# Designing an antibody Fv against ribonuclease P protein component 2

The site on ribonuclease P protein component 2 mixes exposed hydrophobic side chains with charges of both signs. A binder has to cover the greasy patches while leaving the neighbouring polar groups either paired or in water. The structures described here, and the direction of every change in binding, come from computation and have not been checked by experiment.

Target: MMDKIKTLPSSYREKKRYIIFKIISDEPVSFEELVKAVWRSSINLLGILGVAKTNLRVFPELYDAKKKIFVVRCLPKDVELIRLSVALITEINKKSVCIYSLGVAGTLKSVKTKYYL

Starting Fv: VH: EVQLQESGPSLVKPSQTLSLTCSVTGDVITLDFWSWIRKFPGNKLEYMGYISIGGTTFYHPSLKSRISITRDTSKNQYYLQLNSVTTEDTATYYCASSDDGVWGAGTTVTVSS VL: DIVLTQSPATLSVTPGDSVSLSCRASQSVYDYLHWYQQKSHESPRLLIKYASTLESGIPSRFSGSGSGTDFTLSINSVETEDFGMYFCQQRLGPLRTFGGGTKLEIK

Co-folded model of the target and the binder:
């Protein structure tokens, strides 16, 4: 058996999930600080190999420092693990934070229309 | 299909304000990020800034005192204003969608007496 | 500011050759690195997103690799339509920057 669809994501229309998070903090958090924190927490929880299998991505274009929301992509099977890895972040560059999920969407278009208008 | 087209003057005098329009077809401007990018003589590209879905703007720090990006949702257009131009602002100006890679054709603006 | 240094500045090749273009960042940009092609009298064309993801409609002879500070765009068997300028762009934060470009020209 050769299950090419499951092992060739870009060539075979692999589905993705987009998790929308709200960040509560008293001080501004830059996108660079946020990305470092998300990756570090995810690697701590899942290991480097584990994170690679999640198709993890944080979108700079969707980081809204005024609305304090950001978006993380992963595979459908990993949504709860990524939600946990982000929820475990309580400090970014010595700034106290609380991060929680607002929802999950199947497309970036849905994310934009539902959470950014 | 999303298409972008820049329009505005090709010649602007030093100390004046450069004003450009980007007309967007095939998409609604409130549903994406929209950028201005310029290419100087000598092939140097500079990201000038963007306007987000919610209307929040980001500007390149070196331009922050002179630049304004605005939009008119009823016309499906967004705009670049660059105040107090000098000959160093001579460039081809592009509008572009967010990270989807759709760029306008570009408009060359010369700043000269 | 994150500085991107592209090398070489010019690369002269014969169609059919395979080539690699380098982009080096002054600090880690993780995989937030895009590659663009710009031919004479055209606007830039997105080739590669996030270091290695081929944009829809781009020929498979193009590929990207690298992460952190060192990135490579590879063209396997250059075709005559591939000559032009190639730019890398980092998108780690709202301040996006471009490399100085590599000119790919016919030998």
């Amino acid at each position: 058996m050769m299950d090419k669809i499951k092992t060739l994501p870009s060539s075979y229309r692999e589905k993705k999930r987009y998790i929308i998070f709200k960040i509560i903090s008293d001080e501004p958090v830059s996108f660079e600080e946020l990305v470092k924190a998300v990756w570090r927490s995810s690697i701590n929880l899942l290991g480097i190999l584990g994170v690679a299998k999640t198709n993890l991505r944080v979108f700079p274009e969707l980081y809204d420092a005024k609305k304090k929301i950001f978006v993380v992509r992963c595979l459908p099977k990993d949504v709860e693990l990524i939600r946990l890895s982000v929820a475990l972040i309580t400090e970014i560059n010595k700034k106290s934070v609380c991060i929680y999920s607002l929802g999950v969407a199947g497309t970036l278009k849905s994310v934009k229309t539902k959470y950014y208008l | 299909e999303v298409q972008l087209q820049e329009s505005g003057p090709s010649l602007v005098k030093p100390s004046q304000t450069l004003s450009l329009t980007c007309s967007v077809t095939g998409d609604v401007i409130t549903l994406d990020f929209w950028s201005w990018i310029r290419k100087f003589p000598g092939n140097k590209l500079e990201y000038m800034g963007y306007i987000s879905i919610g209307g929040t703007t980001f500007y390149h720090p070196s331009l922050k005192s002179r630049i304004s990006i605005t939009r008119d949702t009823s016309k499906n257009q967004y705009y670049l204003q660059l105040n107090s131009v000098t000959t160093e602002d001579t460039a081809t100006y592009y509008c572009a969608s967010s990270d989807d890679g759709v760029w306008g054709a570009g408009t060359t603006v010369t700043v000269s007496s | 500011d994150i500085v991107l240094t592209q090398s070489p500045a010019t690369l002269s090749v014969t169609p059919g050759d395979s080539v690699s273009l380098s982009c080096r960042a002054s600090q880690s940009v993780y995989d937030y690195l895009h590659w663009y092609q710009q031919k004479s009298h055209e606007s830039p064309r997105l080739l590669i997103k996030y270091a290695s993801t081929l944009e829809s409609g781009i020929p498979s002879r193009f590929s990207g690799s690298g992460s952190g500070t060192d990135f490579t765009l590879s063209i396997n068997s250059v075709e005559t339509e591939d000559f032009g300028m190639y730019f890398c762009q980092q998108r780690l934060g709202p301040l996006r920057t471009f490399g100085g470009g590599t000119k790919l020209e016919i030998k």

Numbering runs sequentially along each chain. Binder residues carry the prefix VH or VL, and unprefixed residues belong to the target.

In the starting model, VL Y30, VL Y32 and VL L92 cover a helical face bearing F31, E32, V35 and K36, while VL D31 and VL Y50 meet R57 on a strand. VH F33 rests on E61 and L62, and VH L31, VH D32 and VH I53 gather around the C-terminal K112, Y116 and L117. Each trial modifies the incumbent, the best design so far, and is compared with it.

## Trial 1: VL Y50→N

With VL Y50→N in CDR-L2, computed binding is essentially unchanged. The tyrosine packs against R57. Asparagine keeps that contact and adds a hydrogen bond, and VL Y32 now also leans on the arginine. These additions may offset the loss of the ring. The starting design remains the incumbent.

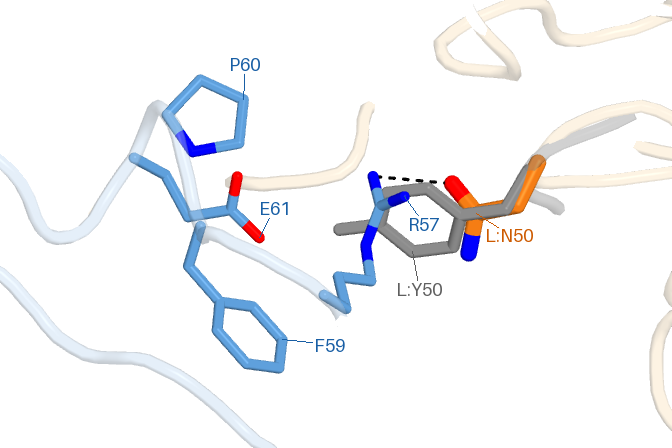
VL Y50→N beside R57, F59, P60 and E61, with the old side chain gray, the new one orange and target residues blue. Only one of the repeated predictions is pictured each time, with dashes for its possible hydrogen bonds; only those that persist from model to model count as bonds in the text.

## Trial 2: VH L31→Q, VL Y30→F, VL D31→Y, VL Y50→I

The combination of VH L31→Q, VL Y30→F, VL D31→Y and VL Y50→I is expected to be a much weaker binder and is dropped. The original residues contact L117, the V35/K36 patch and R57. No reliable pose emerges for the variant, so its contacts are unknown. Removing both polar partners of R57 is a plausible cost, but no single substitution can be blamed.

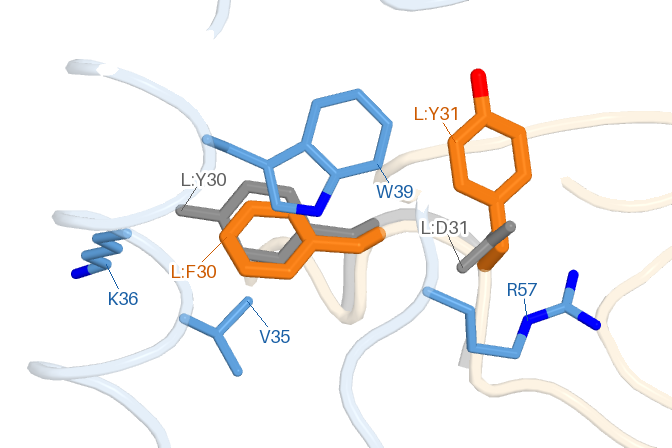
VL Y30→F and VL D31→Y, overlaid on the earlier pose, near V35, K36, W39 and R57.

## Trial 3: VL Y50→D

VL Y50→D is predicted to be harmless, though no improvement. Aspartate still packs on R57 and forms a salt bridge with it, and VL Y32 again gains contact with the arginine. As with asparagine, a polar interaction seems to compensate for the missing ring. Tyrosine stays.

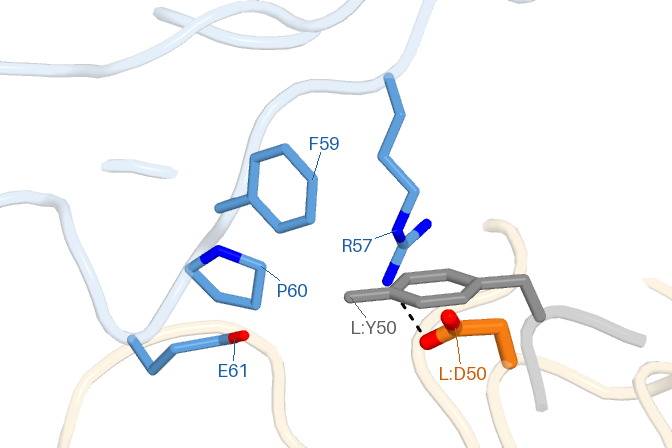
VL Y50→D with R57, F59, P60 and E61.

## Trial 4: VL D31→E

Computed binding goes up with VL D31→E in CDR-L1. Both acids form a salt bridge with R57, so the contacts alone do not explain the gain. Glutamate's extra methylene may let the carboxylate reach the arginine with less strain. This variant becomes the incumbent.

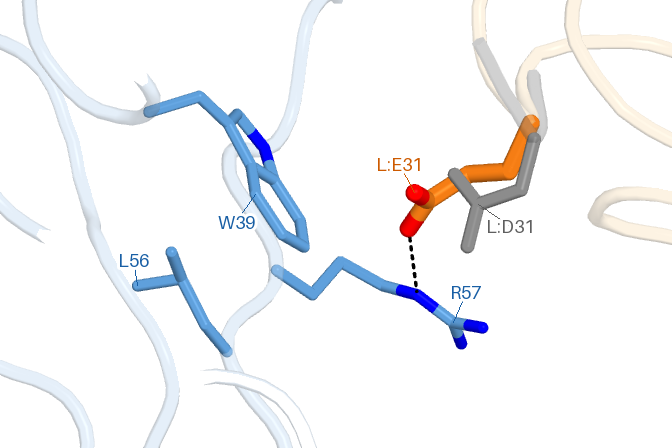
VL D31→E near W39, L56 and R57.

## Trial 5: VH F33→Q

VH F33→Q, in CDR-H1, comes out ahead in the prediction and is carried forward. Phenylalanine packs on E61 and L62, whereas glutamine only grazes E61. Less contact is therefore not always a loss. One possible reason is that a hydrophobic ring shields the glutamate from water without offering a hydrogen bond, making an amide the easier neighbour.

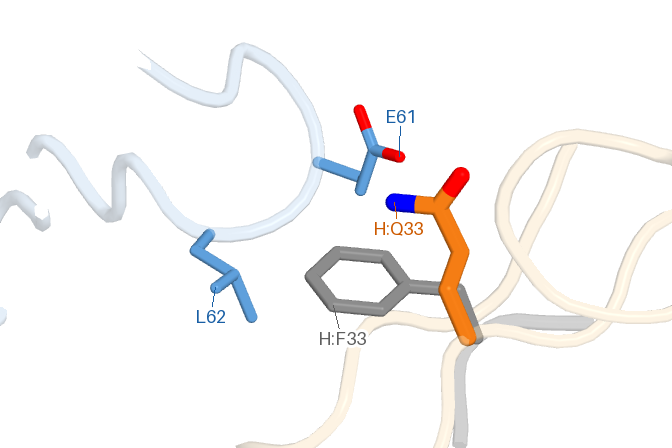
VH F33→Q beside E61 and L62.

## Trial 6: VH L31→F, VH G54→L, VL Y50→D, VL R91→Q

Together, VH L31→F, VH G54→L, VL Y50→D and VL R91→Q send computed binding sharply down, and the incumbent stands. Several contacts look reasonable. VH F31 keeps the leucine's packing on T113 and L117 and hydrogen-bonds to K112 through its backbone. VH L54 reaches D64 and K67, and VL Q91 settles on P60.

However, VL D50 gives up the tyrosine's current contacts with F59 and E61, and as it forms a salt bridge with R57, VL E31 loses its own. The acids may be competing for the arginine, although the simultaneous changes leave the cause open.

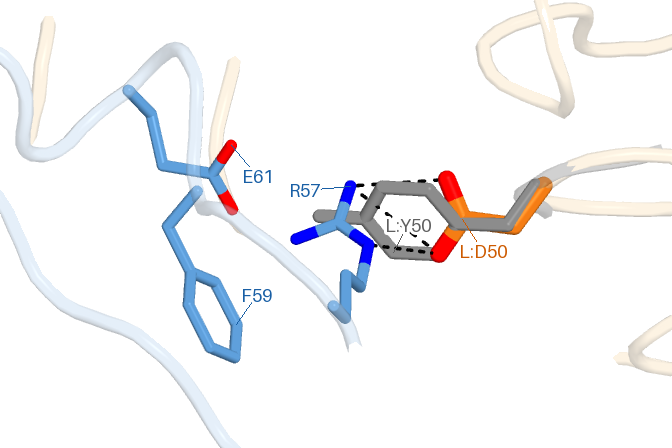
VL Y50→D with R57, F59 and E61.

## Trial 7: VH I53→L

The prediction is about level for VH I53→L in CDR-H2. Isoleucine packs on Y116, and leucine extends this to L62 and K112. The wider contact brings no evident benefit, suggesting that either aliphatic shape serves here. Isoleucine is retained.

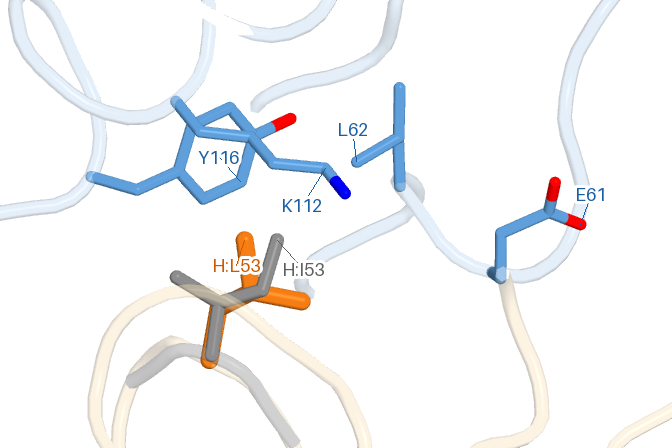
VH I53→L among E61, L62, K112 and Y116.

## Trial 8: VH L31→W, VH S52→D, VL R91→G, VL L92→D

A variant carrying VH L31→W, VH S52→D, VL R91→G and VL L92→D falls far behind in the prediction and is discarded. It cannot be placed on the target with confidence. In the incumbent, VH S52 lies near D64 and VL L92 packs on F31 and E32, so both new aspartates could face like charges. Tryptophan might also crowd the K112/T113/L117 patch, and glycine removes light contact with P60 and E61. None of these possibilities is tested separately.

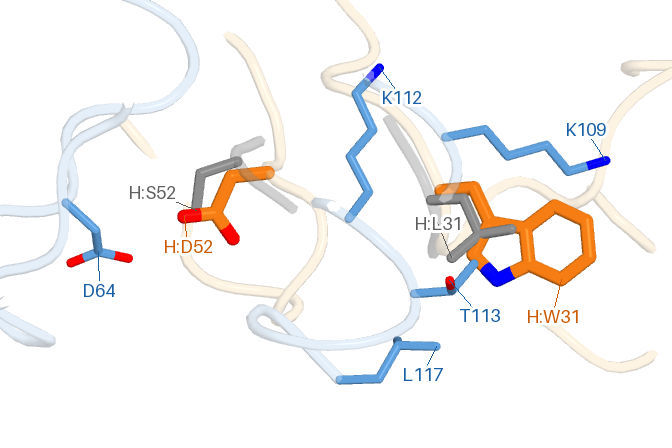
VH L31→W and VH S52→D, overlaid on the earlier pose, near D64, K109, K112, T113 and L117.

## Trial 9: VH D99→K

VH D99→K in CDR-H3 leaves computed binding about where it was. The aspartate sits close to the like-charged E61. Lysine removes that repulsion but only brushes E61 and L108, forming no salt bridge. The position appears too loosely engaged for charge reversal to matter, and the substitution is not kept.

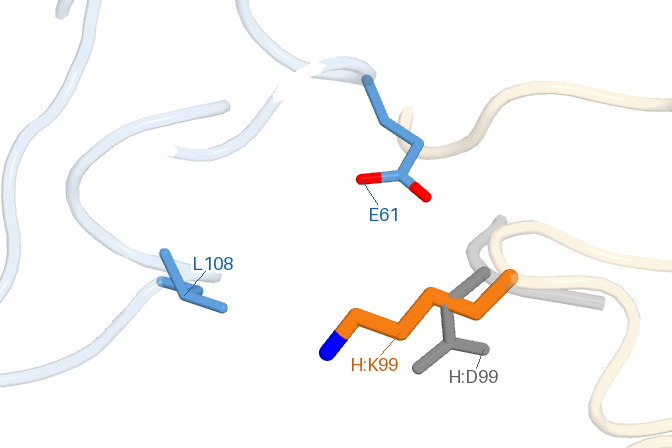
VH D99→K near E61 and L108.

## Trial 10: VL G93→T

VL G93→T in CDR-L3 is predicted to be helpful and joins the incumbent. Glycine has no consistent target contact, and threonine makes only a glancing one with E32. That hardly accounts for the gain. A β-branched residue may instead stiffen the loop next to VL L92, which packs on F31 and E32.

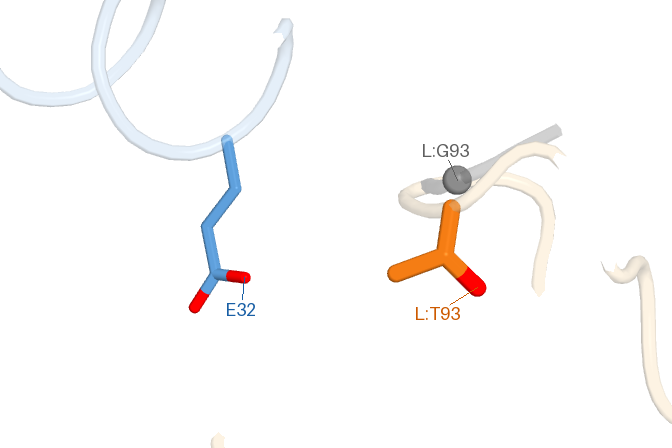
VL G93→T beside E32.

## Trial 11: VL Y50→R

With VL Y50→R, the Fv is expected to be a far weaker binder. Tyrosine's packing on R57 gives way to a positive charge close to both R57 and R73. Repulsion is the likely explanation, consistent with the earlier tolerance of an amide or an acid here. The incumbent is unchanged.

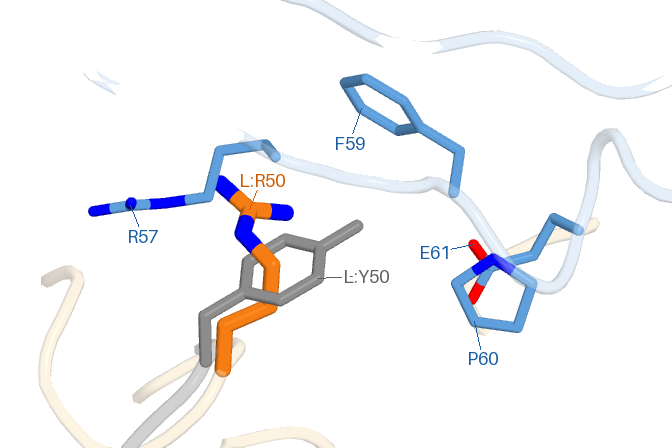
VL Y50→R with R57, F59, P60 and E61.

## Trial 12: VH I53→L

Tried on the incumbent that now includes VL T93, VH I53→L again makes no appreciable difference to the prediction. Isoleucine here packs on K112 and Y116, and leucine adds L62. The extra contact once more seems dispensable, and isoleucine stays.

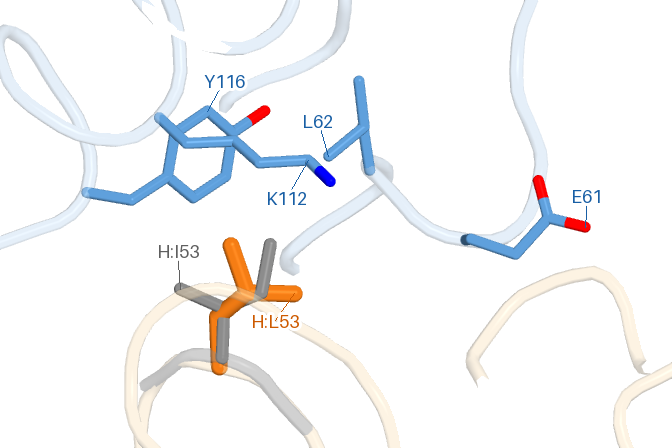
VH I53→L with E61, L62, K112 and Y116.

## Trial 13: VL Y50→G

Computed binding drops steeply with VL Y50→G, which is set aside. Where tyrosine packs on R57, glycine scarcely reaches it. Unlike asparagine or aspartate, glycine has no polar side chain to offer in exchange for the ring, which probably leaves the arginine poorly supported.

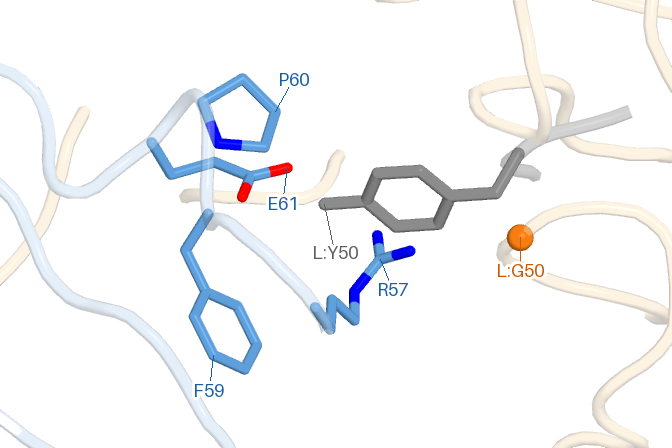
VL Y50→G near R57, F59, P60 and E61.

## Trial 14: VL Y32→H

VL Y32→H in CDR-L1 is predicted to be very harmful and is not adopted. Tyrosine packs on F31, V35 and P60 and hydrogen-bonds to the backbone of V58. Histidine keeps F31 and P60 but loses V35 and the hydrogen bond, and the pose shifts. The smaller ring seems unable to fill the hydrophobic patch and reach the strand at once, which points to the tyrosine as an anchor.

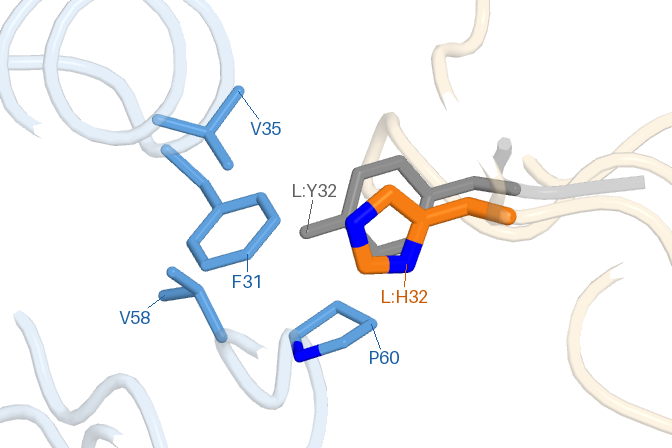
VL Y32→H among F31, V35, V58 and P60.

## Trial 15: VH D32→N, VH G54→S, VH D99→S, VL S52→T

The variant with VH D32→N, VH G54→S, VH D99→S and VL S52→T is expected to be a stronger binder and becomes the incumbent. VH S54 hydrogen-bonds to D64, where glycine had no lasting contact, and nearby VH T56 now packs on K66. VH N32 gives up the aspartate's salt bridge with K112 and barely meets the lysine. VH position 99 trades a faint contact with E61 for one with K112, while VL position 52 stays off the target.

Engaging the D64/K66 loop is an attractive explanation, as is carrying less negative charge near E61, but the credit belongs to the set as a whole.

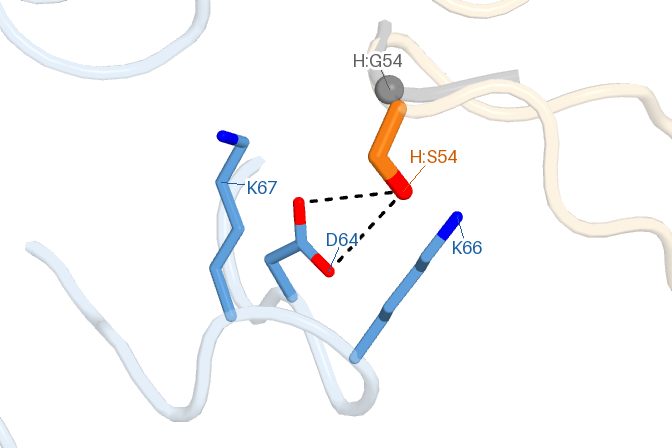
VH G54→S beside D64, K66 and K67.

## Trial 16: VL Y50→L

VL Y50→L comes out well behind in the prediction, so tyrosine is kept. The ring packs on R57 and F59 in this incumbent, while leucine touches only R57. Hydrophobic bulk alone appears insufficient: leucine has neither a flat aromatic face for the guanidinium group nor the polar groups of asparagine and aspartate.

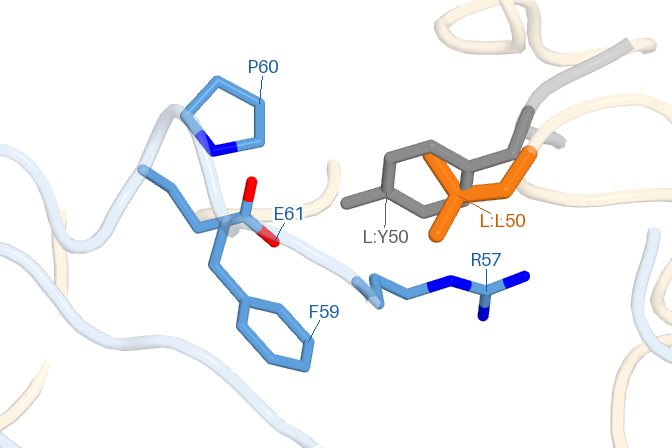
VL Y50→L with R57, F59, P60 and E61.

## Trial 17: VL R91→L

VL R91→L in CDR-L3 is predicted to be neutral. The arginine's salt bridge with E61 disappears, and leucine makes only slight contact with P60. The ion pair may contribute little once the cost of stripping water from its charges is paid. The incumbent keeps its arginine.

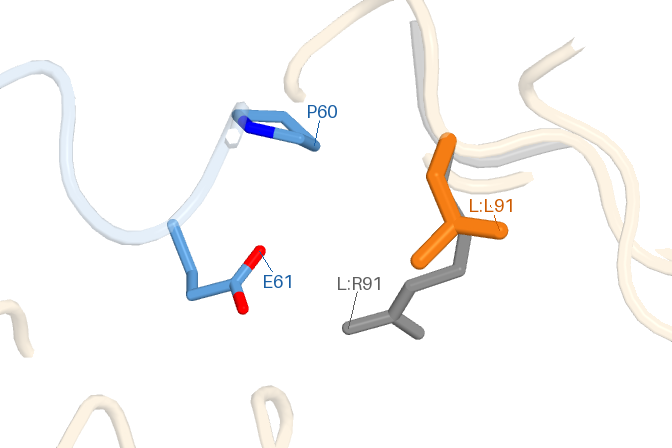
VL R91→L near P60 and E61.

## The final design and what the target wants

The best design overall is the variant from trial 15, which is expected to be a much stronger binder than the start and has a confidently modelled interface. It carries VH D32→N, VH F33→Q, VH G54→S, VH D99→S, VL D31→E, VL S52→T and VL G93→T.

Final Fv: VH: EVQLQESGPSLVKPSQTLSLTCSVTGDVITLNQWSWIRKFPGNKLEYMGYISISGTTFYHPSLKSRISITRDTSKNQYYLQLNSVTTEDTATYYCASSSDGVWGAGTTVTVSS VL: DIVLTQSPATLSVTPGDSVSLSCRASQSVYEYLHWYQQKSHESPRLLIKYATTLESGIPSRFSGSGSGTDFTLSINSVETEDFGMYFCQQRLTPLRTFGGGTKLEIK

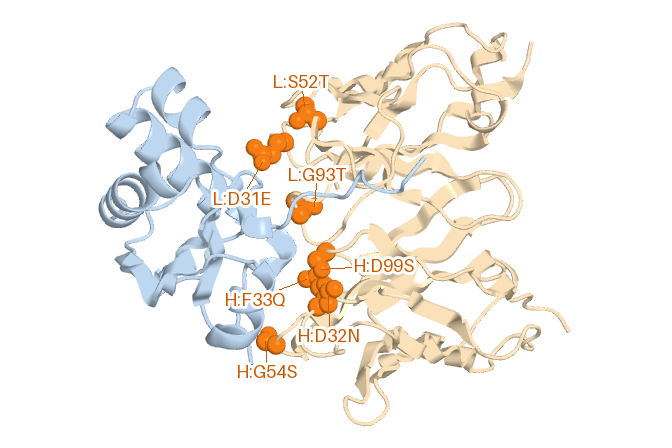
The whole final complex, with the target pale blue, the binder pale orange and side chains that differ from the start as orange spheres.

The predictions favor a light chain that holds both the hydrophobic patch and R57. Tyrosine at VL 32 covers F31, V35 and P60 while bonding to the V58 backbone, and VL L92 adds packing on F31. R57 is best served by glutamate at VL 31 and tyrosine at VL 50. Asparagine and aspartate are tolerated at VL 50, but that is shown only alongside VL D31. Threonine is preferred to glycine at VL 93.

On the heavy chain, the predictions favor glutamine over phenylalanine at VH 33 beside E61, and accept isoleucine or leucine at VH 53 against Y116. VH L31 covers the C-terminal patch and VH S54 pairs with D64, although neither is tested alone. The salt bridges from VH D32 and VL R91 appear dispensable.

The changes to avoid, according to the predictions, are histidine at VL 32 and, at VL 50, a positive charge, a missing side chain or a purely aliphatic one.